The target is a carbohydrate-binding module family 20 domain-containing protein from Streptococcus.

Target sequence: MGDIDPSIGSVGNEIAITGEGFGNKEGQVKFGDTNAKVLSWSDTLIKVLIPEVAAGKYAIHVSNLRGEKGTYSDFEVLTGKQIPVRLIADNAQTLPGENLYVVGNVSELGNWDANKAIGPMFNATASIAQYPSWFYDINLPKNKNIEYKFIKKNKDGQIIWESGENHKITSSEEAQNKRASWQN

Starting binder sequence: SDEEINSEYNAIGLSEFAERIIESNSPEMLAEFRRIKARLSGDQSSSIEARAEMKLLYFRFAKEQAQ

Modelled complex:
Amino acid sequence: MGDIDPSIGSVGNEIAITGEGFGNKEGQVKFGDTNAKVLSWSDTLIKVLIPEVAAGKYAIHVSNLRGEKGTYSDFEVLTGKQIPVRLIADNAQTLPGENLYVVGNVSELGNWDANKAIGPMFNATASIAQYPSWFYDINLPKNKNIEYKFIKKNKDGQIIWESGENHKITSSEEAQNKRASWQN
Amino acid sequence: SDEEINSEYNAIGLSEFAERIIESNSPEMLAEFRRIKARLSGDQSSSIEARAEMKLLYFRFAKEQAQ
């Protein structure tokens, strides 16, 4: 059950930690030796802010008042400010067992490594992203030219890249939505 | 196993998950699914927590179906 979402981010951004048996009374979350501010705490879900630590890789340690804990390895703390971006993929039909993911040329998007792709993306209402449209909310570096592509993945590990040229977003200092179509 | 459940969650879409909840005749779980889905689609600031909640709901669904 244990998971961290996202597993990479800048100081001050939120992350969610899922698990079992955390207890309902707030305990402690550490990035290495540094306490993180806990925003909410339940038996299965903890939300924290990434603490003011140097950029690099950290283990995240969760403990409760009974001393029970989990360790989640290899959280990457980034330098630089990020902005929230809603990525929207249009016309991305999937076979049963497939989901949509994003890869791109920044570490938040896996540095083009499909095994570090971000997702799965989601469908919602027609005003946002009704199937075969998909969306995913992610913090990306501000004031940067970012390139990305959509991929489909199934549970057997098969990966299908969209065709064509990379999609591009020029991030600003403000939250953005970016829409692009799956390229057959 | 938890690995199998996680793989299944990553493979299905939210529309198929909703259909499975309906087929299981669990109106309270369907209501919870709809509340979480609305939060996913809402303010970007709540999206991270809502993603985690949806995954937790799927784990609960899968474990209940296994009994």

All structures and outcomes here are computational predictions, and none has been checked by experiment.

## Round 1

What does Asp2→Trp + Asn10→Ser + Leu56→Phe do to the starting binder? Its Asp2 hydrogen-bonds to the target's Met1 backbone, Asn10 grazes target Tyr101 and Pro120, and Leu56 rests against target Met1, Thr18 and Thr44.

Predicted affinity decreases. Trp2 lies against target Gly2 and Asp3, Ser10 forms a backbone hydrogen bond with Tyr101, and Phe56 shifts toward Gly19 and Glu20. The ring may fit leucine's niche poorly, though any of the three substitutions could be responsible.

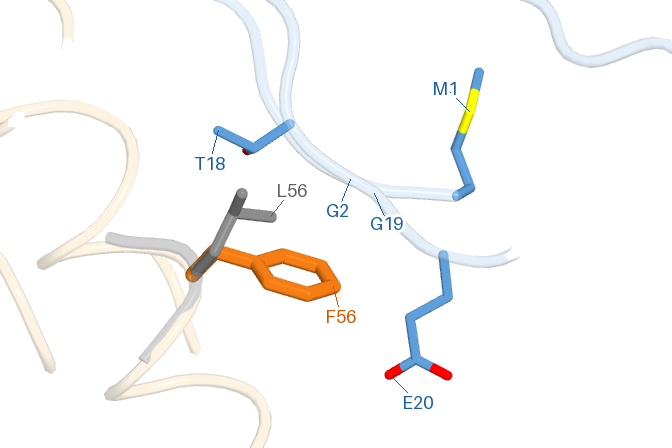
Leu56→Phe near target Met1, Thr18 and Glu20, with the old side chain gray (overlaid on the new pose), the new one orange and target residues blue. The close-ups each come from a single predicted structure, whose polar contacts are dashed; the text counts only contacts that most of the models share.

## Round 2

How does Asp2→Tyr + Arg51→His fare? Binder Asp2 bonds to the target's Met1 backbone. Arg51 forms a salt bridge with target Asp5, leans on Phe122 and Tyr136, and hydrogen-bonds to Tyr136 and the Asp137 backbone.

The pair is inferior by the score. Tyr2 touches Met1 without the bond, while His51 reaches Asp5 and Phe122 but loses Tyr136 and Asp137. Short and mostly neutral, histidine probably cannot span arginine's network.

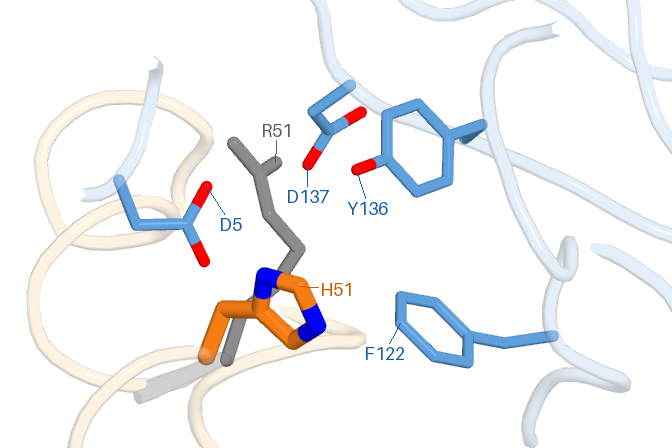
Arg51→His with target Asp5, Phe122, Tyr136 and Asp137.

## Round 3

What about Arg51→Met + Leu56→Tyr? In the binder, Arg51 links target Asp5, Phe122, Tyr136 and Asp137, while Leu56 covers target Met1, Thr18 and Thr44.

The change is predicted to be severely damaging, and no reliable binding arrangement emerges. Methionine cannot supply arginine's charge or hydrogen bonds, a plausible cause, although the bulkier Tyr56 may contribute.

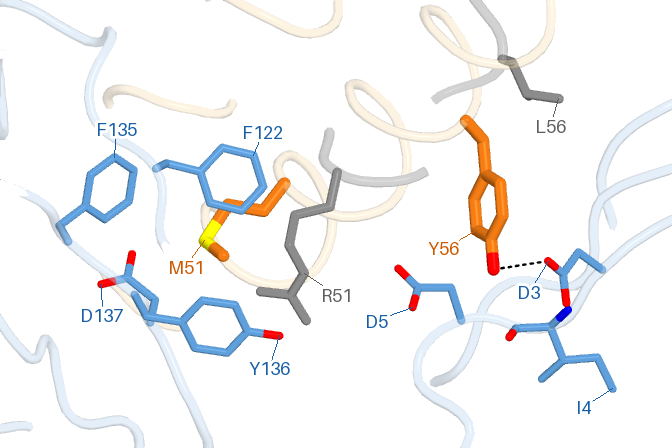
Arg51→Met + Leu56→Tyr, with target Asp5, Phe122, Tyr136 and Asp137.

## Round 4

Does Arg34→Asn + Ile48→Val help or hurt? Binder Arg34 has no lasting contact with the target, and Ile48 sits against target Pro6 and Ala16.

Predicted affinity increases, making this design the incumbent. Asn34 stays clear of the target, while Val48 keeps both partners and adds Ile15. Binder Leu56 gains target Leu45, though Ser47 loses a hydrogen bond to target Asp137. The smaller valine may let the fourth helix settle more snugly, but an indirect effect from position 34 remains possible.

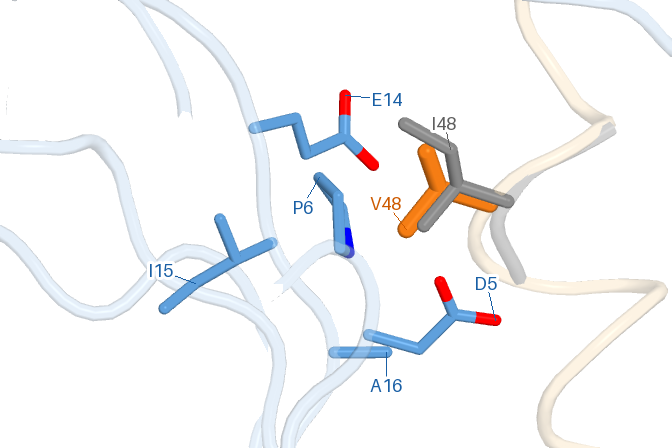
Ile48→Val with target Pro6, Ile15 and Ala16.

## Round 5

What follows from Ser41→Asn + Lys63→Ala? The binder's Ser41 makes a backbone hydrogen bond with target Arg86 and touches Phe135, and Lys63 forms a salt bridge with target Glu20.

The substitutions are predicted to destabilize the complex greatly. Asn41 trades its partners for target Thr125, Ser127 and Ile128, and Ala63 makes no lasting contact. Losing two separate polar anchors probably outweighs the new interactions.

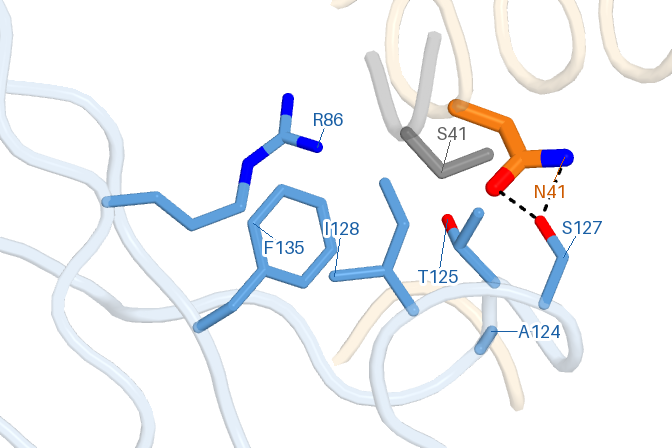
Ser41→Asn with target Arg86, Thr125, Ser127, Ile128 and Phe135.

## Round 6

How does the complex respond to Asn10→Trp + Val48→Lys + Glu53→Phe? Binder Asn10 has backbone hydrogen bonds with target Asn99 and Tyr101, Val48 nestles against target Pro6, Ile15 and Ala16, and Glu53 brushes target Leu45.

Predicted affinity decreases sharply, and the binder's placement becomes uncertain. Lysine would push a long, charged side chain into a nonpolar patch, which makes it a suspect, but either new aromatic could also interfere.

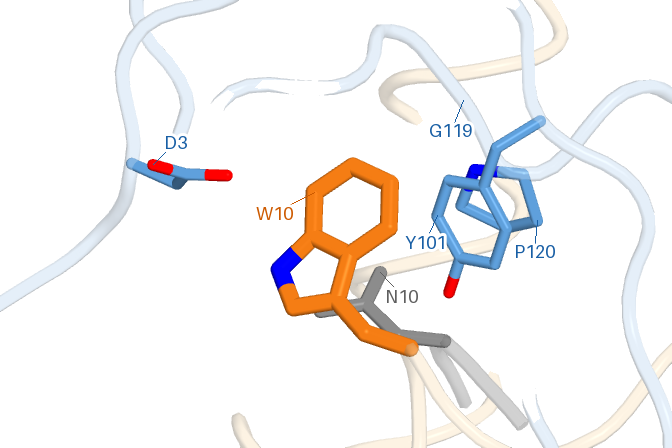
Asn10→Trp with target Asp3, Tyr101 and Pro120.

## Round 7

What happens with Ala11→Val + Glu49→Gln + Glu53→Asn? Binder Ala11 touches target Gly97 and Lys155, Glu49 forms a salt bridge with target Lys47, and Glu53 lightly meets target Leu45.

This design is far inferior by the score. Val11 keeps Lys155 and makes a backbone bond with target Asn99, and Asn53 still only skims Leu45. Gln49 hydrogen-bonds to Lys47, but the charge pairing is gone. That loss may matter, along with reduced packing at binder Val48 and Leu56.

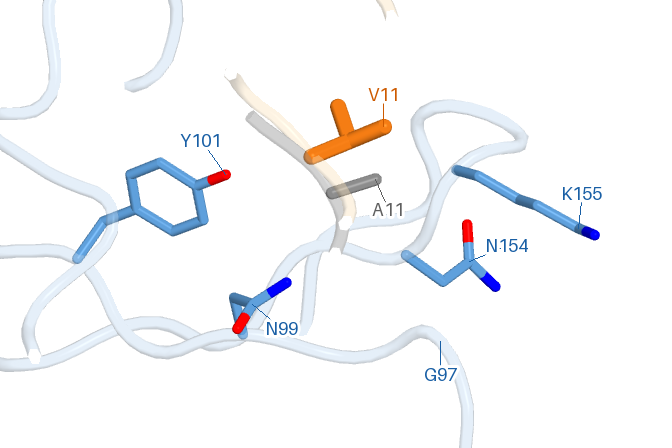
Ala11→Val with target Gly97, Asn99 and Lys155.

## Round 8

Where does Ser41→Glu + Phe59→Leu lead? The binder's Ser41 engages target Arg86 and Phe135, while Phe59 lies against target Met1.

Predicted affinity decreases. Glu41 retains both partners and adds target Ala124 and Ile128. Leu59 still meets Met1, though binder Leu56 no longer does. Placing a carboxylate among nonpolar groups could be costly, as could thinner coverage of Met1.

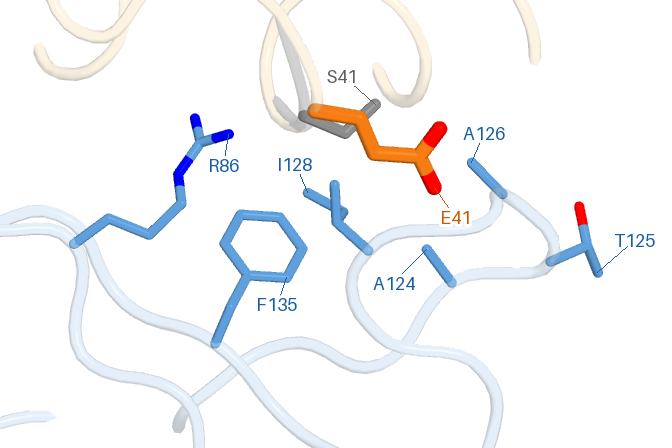
Ser41→Glu with target Arg86, Ala124, Ile128 and Phe135.

## Round 9

What is the effect of Lys37→Leu + Glu49→Pro + Phe59→Trp? Binder Lys37 skims target Asn123 and Ala124, Glu49 pairs with target Lys47, and Phe59 contacts target Met1.

The trio is predicted to be damaging. Leu37 meets target Thr125 and Trp59 keeps Met1, while Pro49 touches Lys47 without a salt bridge. Proline is the likeliest culprit, since it removes the charge and can also disturb a helix.

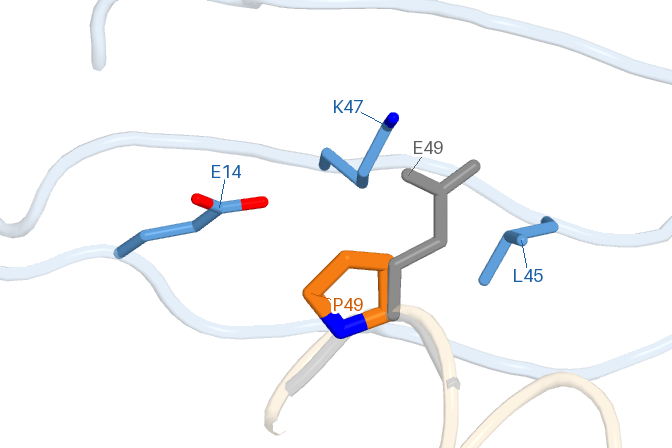
Glu49→Pro with target Glu14, Leu45 and Lys47.

## Round 10

How does Leu14→Val + Gln44→Leu compare with the incumbent? Binder Leu14 rests on target Phe122, and Gln44 lies across target Arg86 and Asp137, hydrogen-bonding to the latter.

Predicted affinity decreases steeply. Val14 still reaches Phe122, and Leu44 adds target Pro84 but loses the hydrogen bond. A nonpolar side chain may sit badly between charged residues, and the shorter valine may cover Phe122 less well.

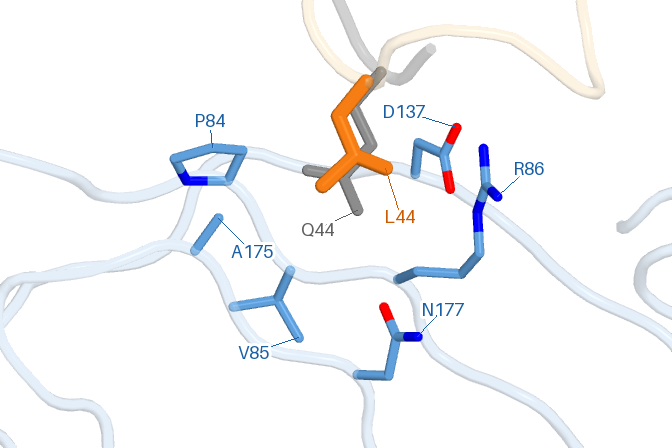
Gln44→Leu with target Pro84, Arg86 and Asp137.

## Round 11

What comes of Ser47→Asp + Arg51→Met? The binder's Ser47 touches target Asp137, whose backbone accepts one of the hydrogen bonds in Arg51's network.

The pair is predicted to destabilize the complex severely, leaving no dependable model of the interface. The substitutions remove a positive charge near target Asp5 and add a negative one near Asp137, so both probably work against this acidic surface.

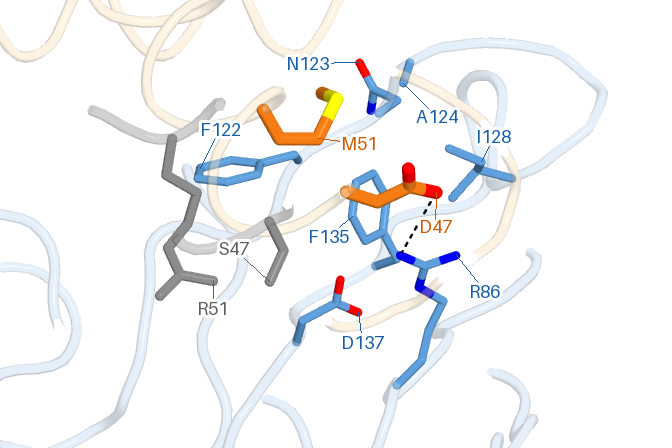
Ser47→Asp + Arg51→Met with target Arg86, Phe122 and Asp137.

## Round 12

What does Asp2→Ser + Leu14→Trp + Leu56→Met bring? Binder Asp2 bonds to the target's Met1 backbone, Leu14 meets target Phe122, and Leu56 spans target Met1, Thr18, Thr44 and Leu45.

By the score, the result is greatly inferior. Ser2 touches Met1 without the bond, Trp14 stays on Phe122, and Met56 keeps only Thr18 and Thr44. Binder Phe59 also leaves Met1. A looser hold on the target's N-terminus may contribute, as may tryptophan's bulk.

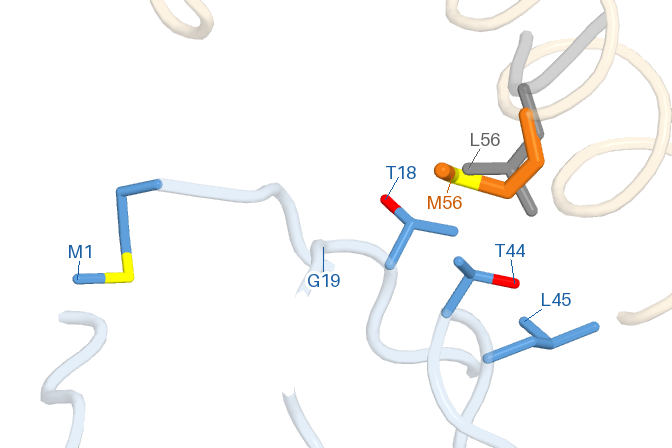
Leu56→Met with target Met1, Thr18, Thr44 and Leu45.

## Round 13

What happens under Gln44→Glu + Arg51→His? Both original binder residues hydrogen-bond to target Asp137, and Arg51 also pairs with target Asp5.

Predicted affinity decreases drastically, and the model cannot place the binder with confidence. His51 still allowed a defined complex in round 2, so repulsion between Glu44 and Asp137 may be compounding the loss of arginine.

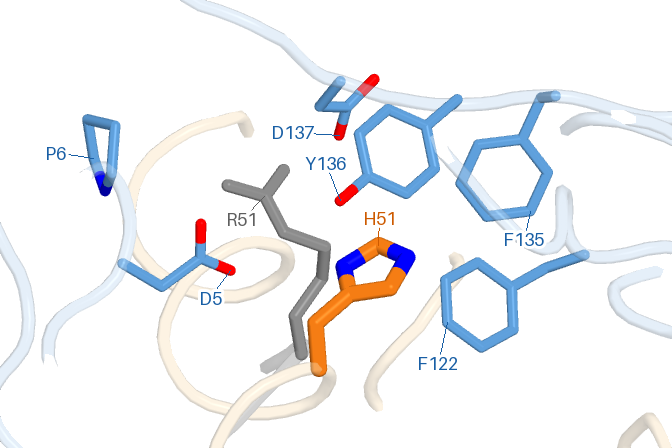
Arg51→His with target Asp5, Phe122, Tyr136 and Asp137.

## Round 14

How about Ala11→Arg + Lys37→Tyr? The binder's Ala11 contacts target Gly97 and Lys155, while Lys37 only grazes target Asn123 and Ala124.

The pair is predicted to be advantageous and becomes the incumbent. Tyr37 hydrogen-bonds to the target's Ala124 backbone and lies against Ala124, Thr125 and Phe135. Arg11 makes a backbone bond with target Asn99, as Val11 did. Tyrosine's broader contact is a plausible source of the gain, though neither substitution is tested alone.

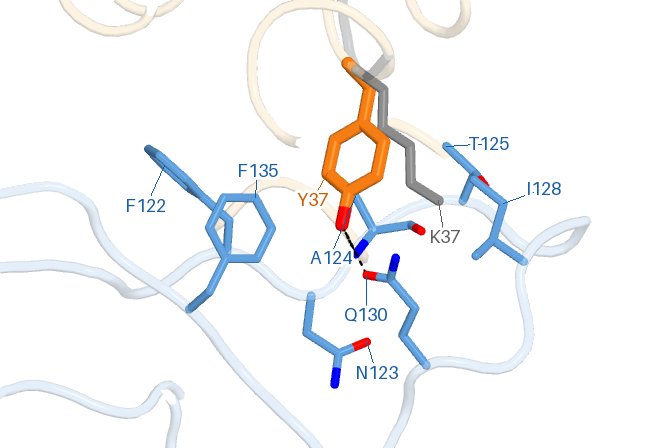
Lys37→Tyr with target Ala124, Thr125 and Phe135.

## Round 15

Which way does Asn6→Gln + Tyr37→Glu move the prediction? Binder Asn6 brushes target Asp3, and Tyr37 covers target Ala124, Thr125 and Phe135.

Predicted affinity decreases. Gln6 makes no lasting contact, and Glu37 hydrogen-bonds to Thr125 but gives up Ala124 and Phe135. A negative charge may suit this uncharged patch poorly.

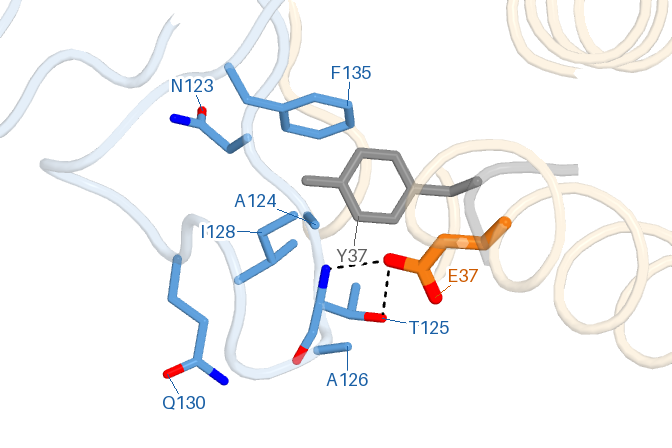
Tyr37→Glu with target Ala124, Thr125 and Phe135.

## Round 16

What results from Ala18→Asn + Ala52→Arg? Binder Ala18 lightly touches target Thr125, while Ala52 sits against target Leu45.

The substitutions are predicted to be highly damaging, and no credible docked structure appears. A spot that accommodates alanine's methyl group may have no room for arginine, though Asn18 could share the blame.

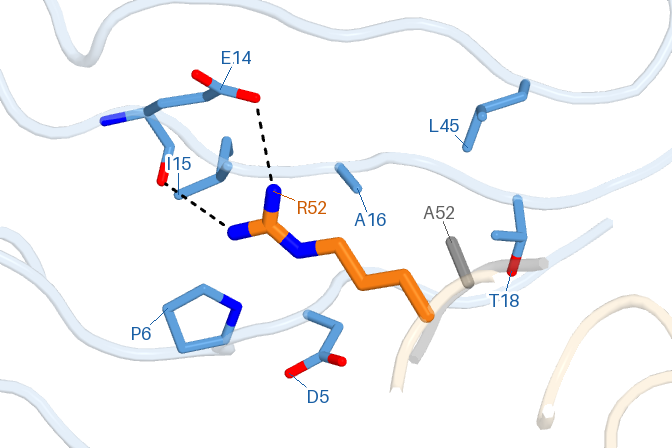
Ala52→Arg with target Ala16, Thr18 and Leu45.

## Round 17

How does Tyr37→Leu + Ser46→Ala + Lys55→Arg perform? Binder Tyr37 engages target Ala124, Thr125 and Phe135, Ser46 has no regular partner, and Lys55 forms a salt bridge with target Asp3.

This design is superior by the score and becomes the incumbent. Leu37 merely grazes target Asn123 and Thr125, Ala46 remains out of contact, and Arg55 keeps the salt bridge. Binder Arg51 regains a hydrogen bond to target Tyr136, and Leu56 regains target Leu45. Arginine may pair better with Asp3 and alanine may steady the helix, but the contacts do not settle the cause. Tyrosine's contacts are evidently dispensable here.

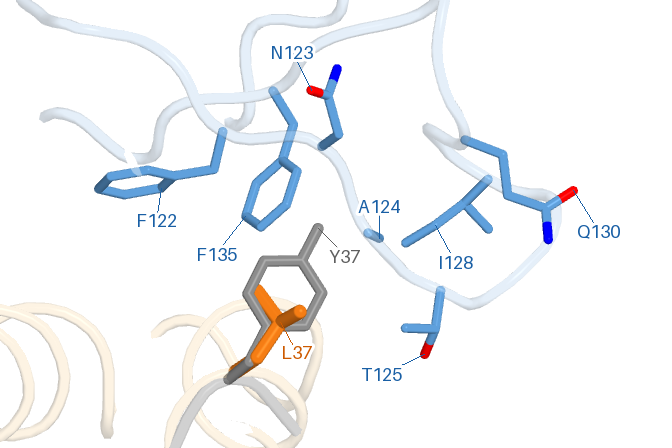
Tyr37→Leu with target Asn123, Ala124, Thr125 and Phe135.

## What the target wants

The round 17 design is the best overall, with predicted affinity far above the start and a confidently modelled interface. It carries Ala11→Arg + Arg34→Asn + Lys37→Leu + Ser46→Ala + Ile48→Val + Lys55→Arg.

Final binder sequence: SDEEINSEYNRIGLSEFAERIIESNSPEMLAEFNRILARLSGDQSASVEARAEMRLLYFRFAKEQAQ

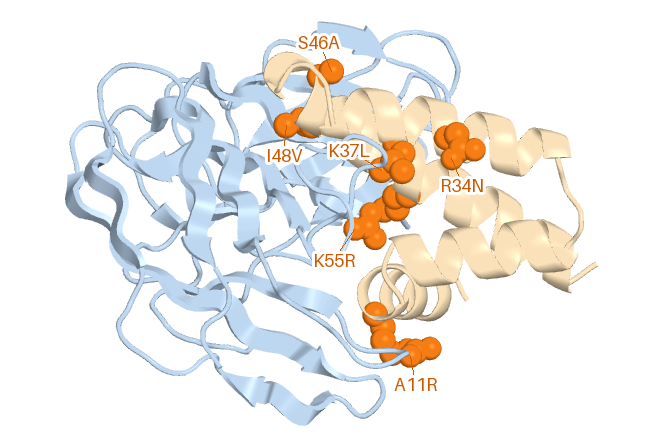
The final complex, with the target pale blue, the binder pale orange and side chains that differ from the start as orange spheres.

Because substitutions always come in groups, individual preferences are inferences. The predictions favor a fourth helix that matches the target's charges: binder Arg51 with target Asp5, Arg55 with Asp3, Glu49 with Lys47, and Lys63 with Glu20. Arg51 looks especially important, as every design lacking it fares worse.

Between these charges, the predictions favor compact nonpolar side chains: binder Val48 against target Pro6, Ile15 and Ala16, Ala52 against Leu45, and Leu56 against Thr18, Thr44 and Leu45. Elsewhere, binder Leu14 and Leu40 cover target Phe122, while backbone hydrogen bonds tie binder residues 40–42 to target Arg86 and residues 10–12 to target Asn99 and Tyr101. Small Ser41 and neutral, polar Gln44 appear worth keeping, whereas position 37 can take tyrosine or leucine.

The predictions argue against acidic binder residues beside target Asp137, long charged side chains at binder positions 48 and 52, aromatic rings at 56, and substitutions that give up a salt bridge.